Researcher: The target is a TetR family transcriptional regulator from Pseudomonas, possibly just one domain of it: MAFDRTQQLEQALLAVIAAATKMGVSSDALCAEAVGGLMADRNWQWSLSEHKHGAADEIEEALTKYLLAGVAKSPPTYRESPLL

The starting design is a 67-residue minibinder: SRYRRLLRRFDRVLEGASSVLSERERRRIERQLEAIRGLSEEQRAQFMVHLLRFVELFVARMRRAAQ

A model of the two together, with the target as the first chain:
Amino acid sequence: MAFDRTQQLEQALLAVIAAATKMGVSSDALCAEAVGGLMADRNWQWSLSEHKHGAADEIEEALTKYLLAGVAKSPPTYRESPLL
Amino acid sequence: SRYRRLLRRFDRVLEGASSVLSERERRRIERQLEAIRGLSEEQRAQFMVHLLRFVELFVARMRRAAQ
């Protein structure tokens, strides 16, 4: 039960990151503002102090996963082999 | 190499930010470096550009909040 919801929330967070980059907001800047807000912003009425570190963990793990997928899209170097 | 230059810059930023980075945040950032160990130097450098930018922006925000 909780495992499926955790995977759904992670995928949703990755989708928001990806959508923001398509709208011109870099993933690193987006996530830095989000984590900084969790730690220091008092205007987010829904933000609870007891969850700020766990929420930051999730954002940074999602950023890592998003960036790793981006660098992995670089194709491997291929040598063209002539047909014999 | 570009990766090694970026890593040295990254280390300087982390050292200079010791007063605003919690131990938990530092460990989380350093885990990201371990996640890229299996990548090529080009891929690690590409990743490090983004990681360095993330850390610099986060540290700047935390310093501003501490004023």

How does it sit?

Modeller: Structures and binding outcomes alike are computed here, not measured. The binder's second and third helices lie against a mostly helical surface. On the second, Arg24 and Arg28 pair with an acidic target patch, Asp57 and Glu60. On the third, Phe47, Phe54 and Phe58 cover largely nonpolar ground, while Arg53 and Arg61 reach further target carboxylates. This design is our initial reference, the best so far against which each mutant is compared.

Researcher: What does p.Leu57Phe do in the binder's third helix?

Modeller: It is predicted to be damaging. Leucine rests on target Ala29, and the ring adds target Asp28, but the binder's Phe54 and Phe58 lose some packing. The ring may be disturbing its neighbours.

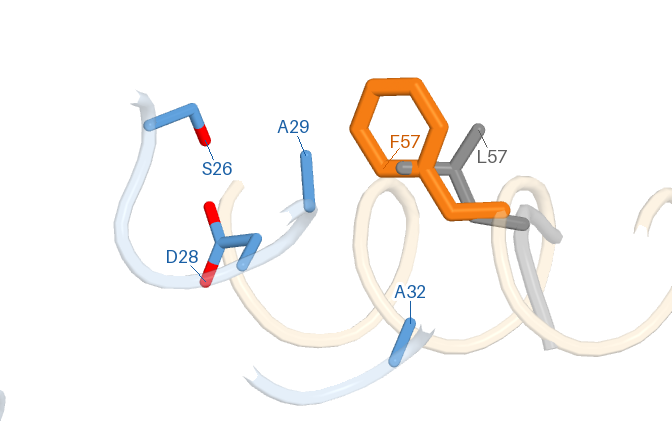
The p.Leu57Phe site near target Asp28 and Ala29, with the old side chain gray, the new one orange and target residues blue. Only one of the repeated predictions is pictured each time, with dashes for its possible hydrogen bonds; only those that persist from model to model count as bonds in the text.

Researcher: And p.Gln32Arg, in the second helix?

Modeller: That is predicted to be strongly advantageous, and it becomes the reference. Arginine keeps glutamine's hydrogen bond to target Thr64, lies against target Glu60 and Leu63, and forms a salt bridge with Glu60. A long, positive side chain seems well matched to this acidic patch.

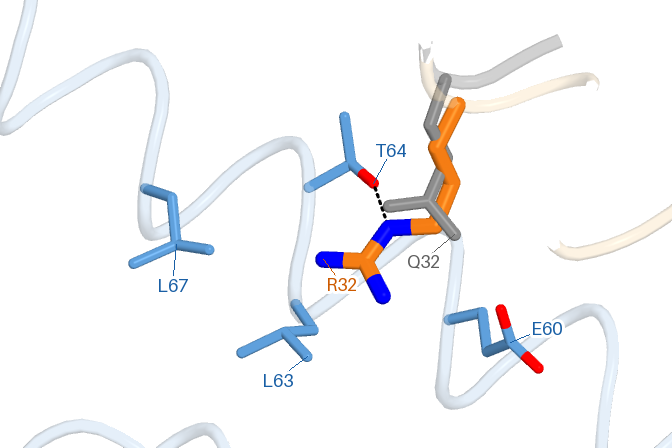
Close-up of p.Gln32Arg with target Glu60, Leu63 and Thr64.

Researcher: What about p.Arg24Leu, p.Ile29Gly, p.Glu41Ala and p.Phe47Leu together?

Modeller: The set is predicted to be severely damaging. No reliable binding arrangement emerges, so the new contacts are unknown. It removes Arg24's salt bridge to target Asp57 and the ring covering target Thr64, Leu67 and Leu68, and glycine can weaken a helix. Any of these could contribute.

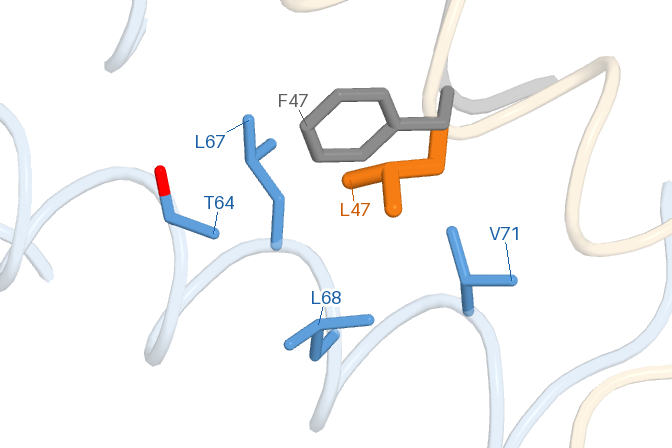
Close-up of p.Phe47Leu with target Thr64, Leu67 and Leu68.

Researcher: How does a mutant with p.Leu39Tyr, p.Gln46Glu, p.Arg61Ala and p.Met62Glu fare?

Modeller: It is predicted to be very damaging. The binder's Tyr39, in a loop, and Glu46 settle against target Leu68 and Val71, respectively. But Ala61 gives up salt bridges to target Glu33 and Asp41, and Glu62 only grazes target Met39, where methionine packed. Those losses plausibly outweigh the gains.

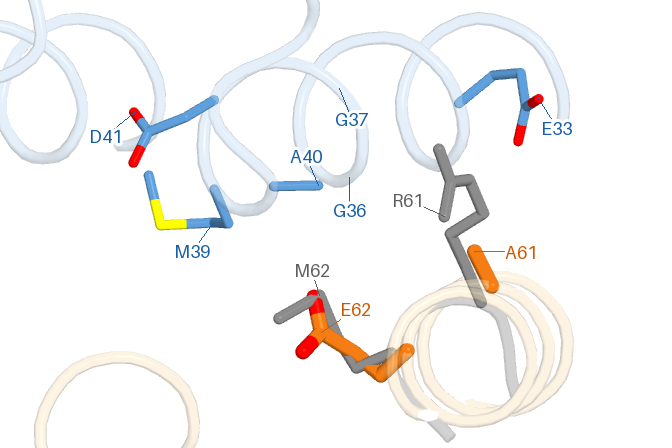
Close-up of p.Arg61Ala and p.Met62Glu with target Glu33, Met39 and Asp41.

Researcher: Take p.Glu25Arg, p.Arg32Val, p.Phe58Tyr and p.Met62Ala.

Modeller: This combination is predicted to be heavily damaging, and the binder shifts position. Its Arg25 pairs with target Asp57 and Glu60, and Tyr58 keeps the old ring's contacts. However, Val32 loses arginine's salt bridge and hydrogen bond, and Ala62 leaves target Met39. The blame cannot be assigned to one mutation.

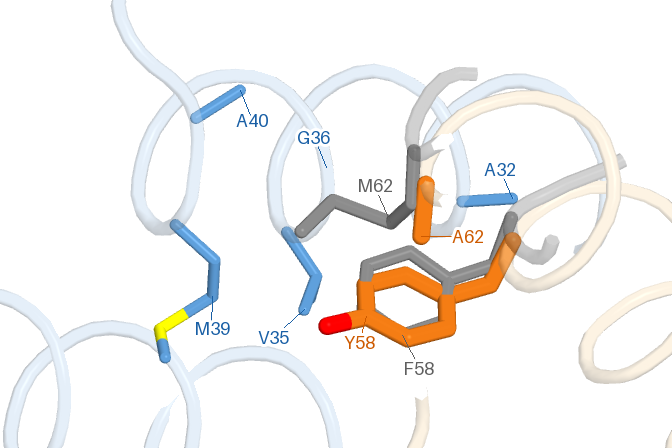
Close-up of p.Phe58Tyr and p.Met62Ala with target Val35, Gly36 and Met39.

Researcher: What happens with p.Arg61Tyr alone?

Modeller: It is predicted to be tolerated, with little change, so the reference stays. The salt bridges to target Glu33 and Asp41 give way to a ring lying on Glu33, Gly36 and Gly37, plus a hydrogen bond to target Arg42. Glycines leave the helix backbone exposed, and covering it apparently compensates for the lost charge pairs.

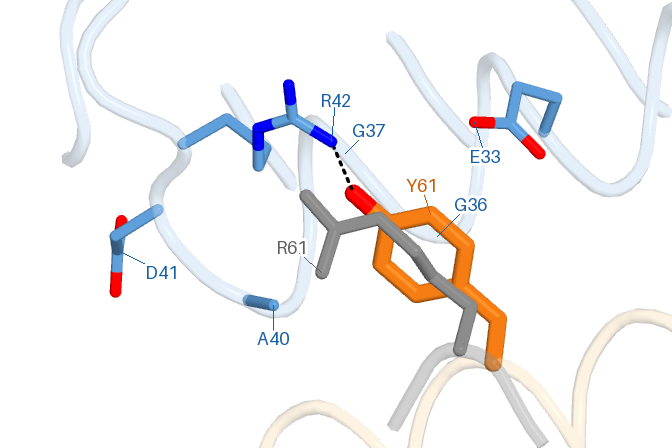
Close-up of p.Arg61Tyr with target Glu33, Gly36, Gly37 and Arg42.

Researcher: And p.Glu25Met, p.Phe47Thr, p.Phe54Tyr and p.Leu57Tyr?

Modeller: Together they are predicted to be severely damaging. The binder's Met25 stays on target Met39, Tyr54 adds a hydrogen bond to target Glu60, and Tyr57 reaches target Asp28. But little Thr47 merely brushes the hydrophobic patch that phenylalanine covered, and the binder's Arg28, Arg32 and Arg53 each lose a salt bridge. Both are plausible costs.

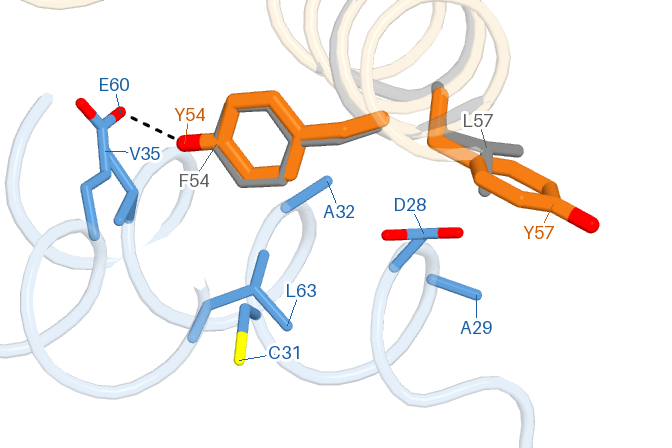
Close-up of p.Phe54Tyr and p.Leu57Tyr with target Asp28, Ala29 and Glu60.

Researcher: Suppose p.Glu25Asp is paired with p.Arg61Tyr.

Modeller: The pair is predicted to be advantageous, and both mutations enter the reference. Tyr61 again covers target Glu33, Gly36 and Gly37, while the shorter Asp25 largely withdraws from target Met39. Since the tyrosine alone is neutral, aspartate appears to make the difference, at least in its company. The contacts offer no clear reason, and two salt bridges to target Asp57 even disappear.

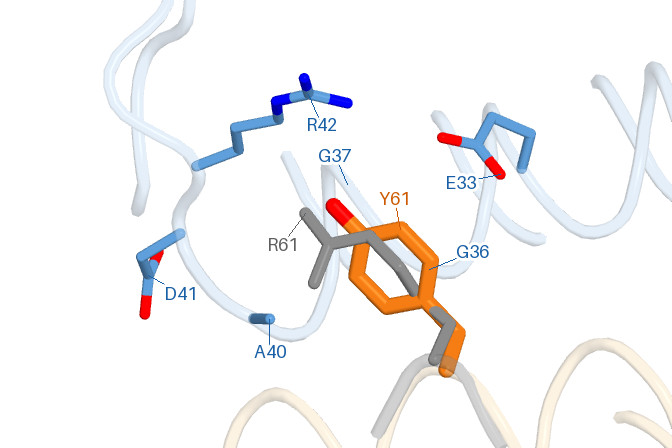
Close-up of p.Arg61Tyr with target Glu33, Gly36 and Gly37.

Researcher: What of p.Arg28Asp, p.Ile29Val, p.Glu42Met and p.Met62Ala?

Modeller: They are predicted to be highly damaging, leaving no dependable model of the complex. The binder's Arg28 lay across target Ala56, Asp57 and Glu60, so aspartate there could be repelled. Losing Met62's contact with target Met39 and Ala40 may also count.

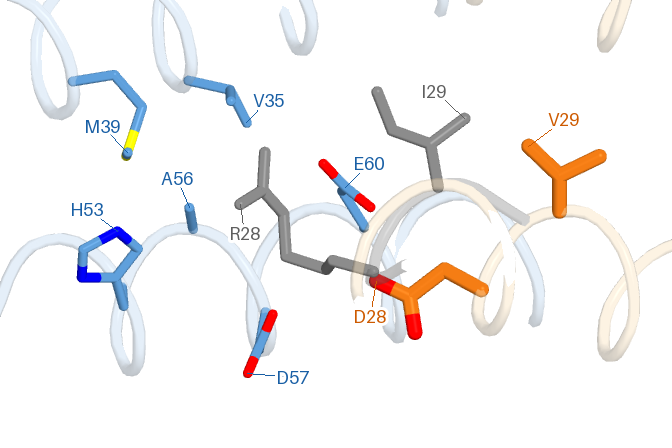
Close-up of p.Arg28Asp and p.Ile29Val with target Ala56, Asp57 and Glu60.

Researcher: How about p.Arg28Gln with p.Leu57Tyr?

Modeller: This mutant is predicted to be tolerated, roughly level with the reference, and is not kept. Gln28 trades the salt bridge to target Glu60 for a hydrogen bond to target Asp57, while the binder's Arg24 pairs with both acids, perhaps compensating. Tyr57 touches target Asp28 and Ala29, so a ring there is not always costly.

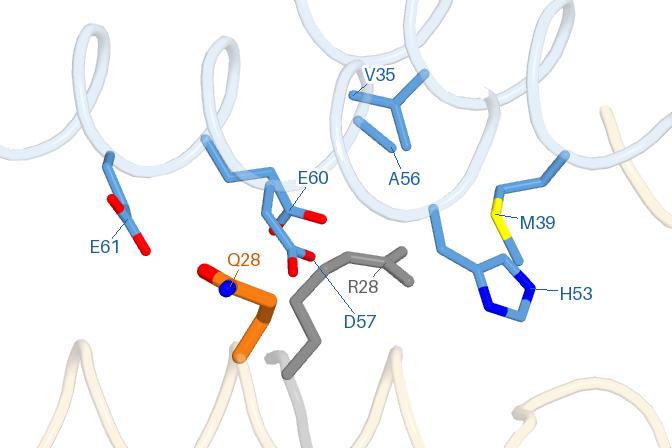
Close-up of p.Arg28Gln with target Asp57 and Glu60.

Researcher: And p.Arg32Leu with p.Leu39Met?

Modeller: That is predicted to be strongly damaging. Leu32 still touches target Glu60 but cannot form arginine's salt bridges to it and Asp57. The binder's Met39 gains packing against target Leu68, so position 32 is the likelier cause.

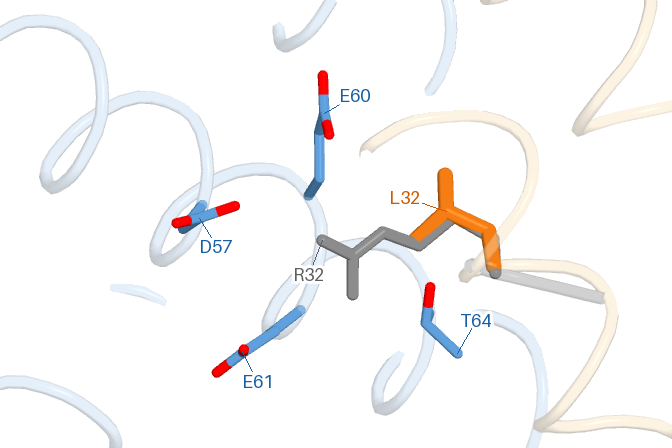
Close-up of p.Arg32Leu with target Asp57 and Glu60.

Researcher: What do p.Arg2Glu, p.Glu30Tyr, p.Glu41Asp and p.Phe58Tyr do?

Modeller: They are predicted to be advantageous, and all four join the reference. Binder positions 2, 30 and 41 have no lasting target contact before or after, and Tyr58 covers target Val35, Gly36 and Met39 just as phenylalanine did. The contacts leave this gain unexplained.

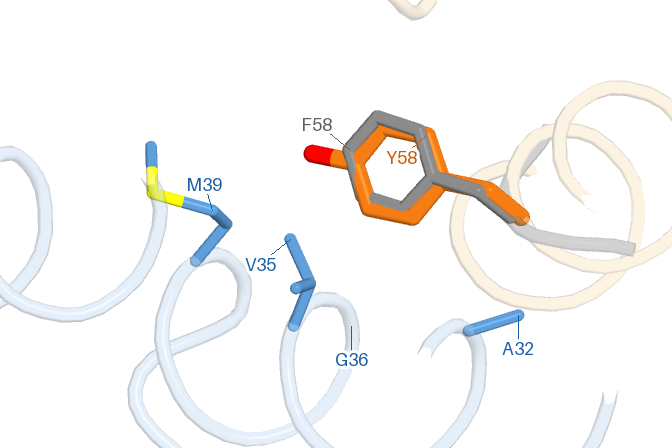
Close-up of p.Phe58Tyr with target Val35, Gly36 and Met39.

Researcher: Consider p.Ile29Phe, p.Glu34Asp, p.Gln43Asp and p.Tyr61Ser.

Modeller: The group is predicted to be very damaging. The binder's Phe29 meets target Glu60, Asp34 stays clear of the target, and Asp43 remains on target Val71. The clearest loss is at Ser61, which hardly reaches the surface tyrosine covered. As with alanine, a small residue may leave too much bare, though neither is seen alone.

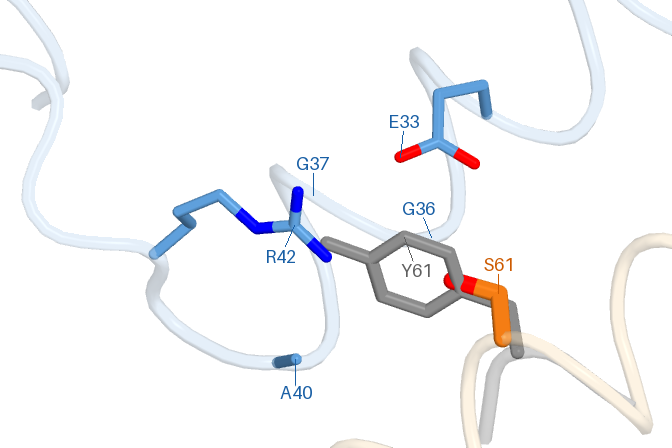
Close-up of p.Tyr61Ser with target Glu33, Gly36 and Gly37.

Researcher: What about p.Arg28Gln with p.Arg53Gln?

Modeller: The two are predicted to be damaging. Gln28 again hydrogen-bonds to target Asp57, while Gln53 exchanges a salt bridge with target Asp28 for a hydrogen bond to target Ser26. Gln28 is tolerated in the earlier pairing, which points to the loss of Arg53, although the backgrounds differ.

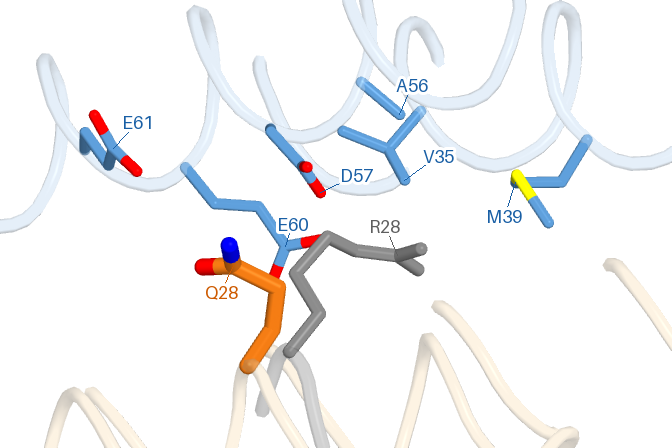
Close-up of p.Arg28Gln with target Asp57 and Glu60.

Researcher: And p.Ile29Glu with p.Arg32His?

Modeller: These are predicted to be tolerated, with no clear change, and the reference stands. His32 hydrogen-bonds to target Glu60 and Thr64, although the binder's Glu29 puts a like charge near Glu60. Bonding to both residues may be what arginine and histidine offer over glutamine, valine and leucine.

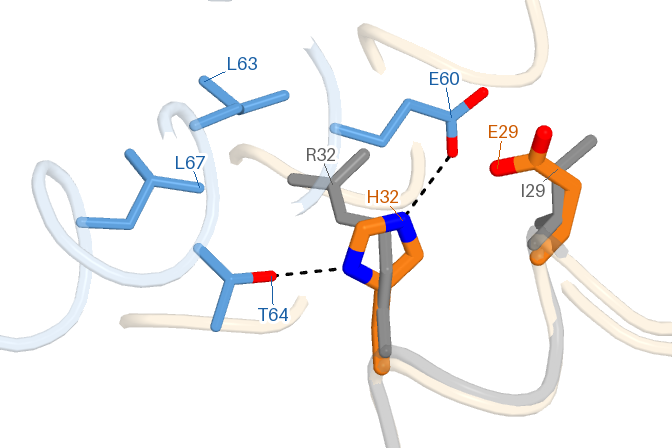
Close-up of p.Arg32His and p.Ile29Glu with target Glu60 and Thr64.

Researcher: How does p.Arg28Lys with p.Tyr58Val come out?

Modeller: It is predicted to be severely damaging. Lys28 pairs with target Asp57 but leaves Ala56 and Glu60. Val58 touches target Ala32 and Val35, abandoning Gly36 and Met39. Since position 28 can accept glutamine, the missing ring is a reasonable suspect, though not an isolated one.

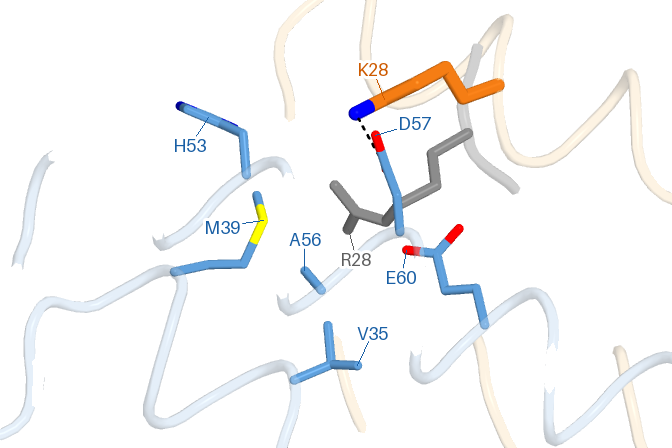
Close-up of p.Arg28Lys with target Ala56, Asp57 and Glu60.

Researcher: Which design is best overall?

Modeller: The one carrying p.Arg2Glu, p.Glu25Asp, p.Glu30Tyr, p.Gln32Arg, p.Glu41Asp, p.Phe58Tyr and p.Arg61Tyr. It is predicted to be far better than the start, with a confidently modelled interface: SEYRRLLRRFDRVLEGASSVLSERDRRRIYRRLEAIRGLSDEQRAQFMVHLLRFVELYVAYMRRAAQ

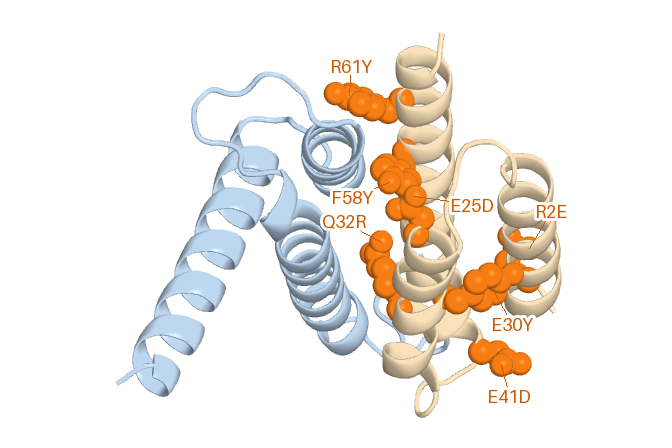
The whole final complex, with the target pale blue, the binder pale orange and side chains that differ from the start as orange spheres.

Researcher: So what does this target want from a binder?

Modeller: The predictions favor positive or hydrogen-bonding side chains facing its acids. The clearest case is binder Arg32, linking target Glu60 and Thr64, with histidine a possible substitute. Binder Arg28 and Arg31 serve the same acidic patch, while His50 and Arg53 engage target Asp28.

They also favor broad side chains along the third helix: Phe47 over target Leu67 and Leu68, Phe54 between target Ala32 and Leu63, Tyr58 and Met62 against target Met39, and Tyr61 over the target's glycine pair. At binder position 25, aspartate is preferred to glutamate alongside Tyr61.

Avoid phenylalanine at binder position 57. On weaker evidence, because these mutations come in groups, avoid an acid at 28, a purely hydrophobic residue at 32, losing the charge at 53, and smaller side chains at 47, 58, 61 or 62.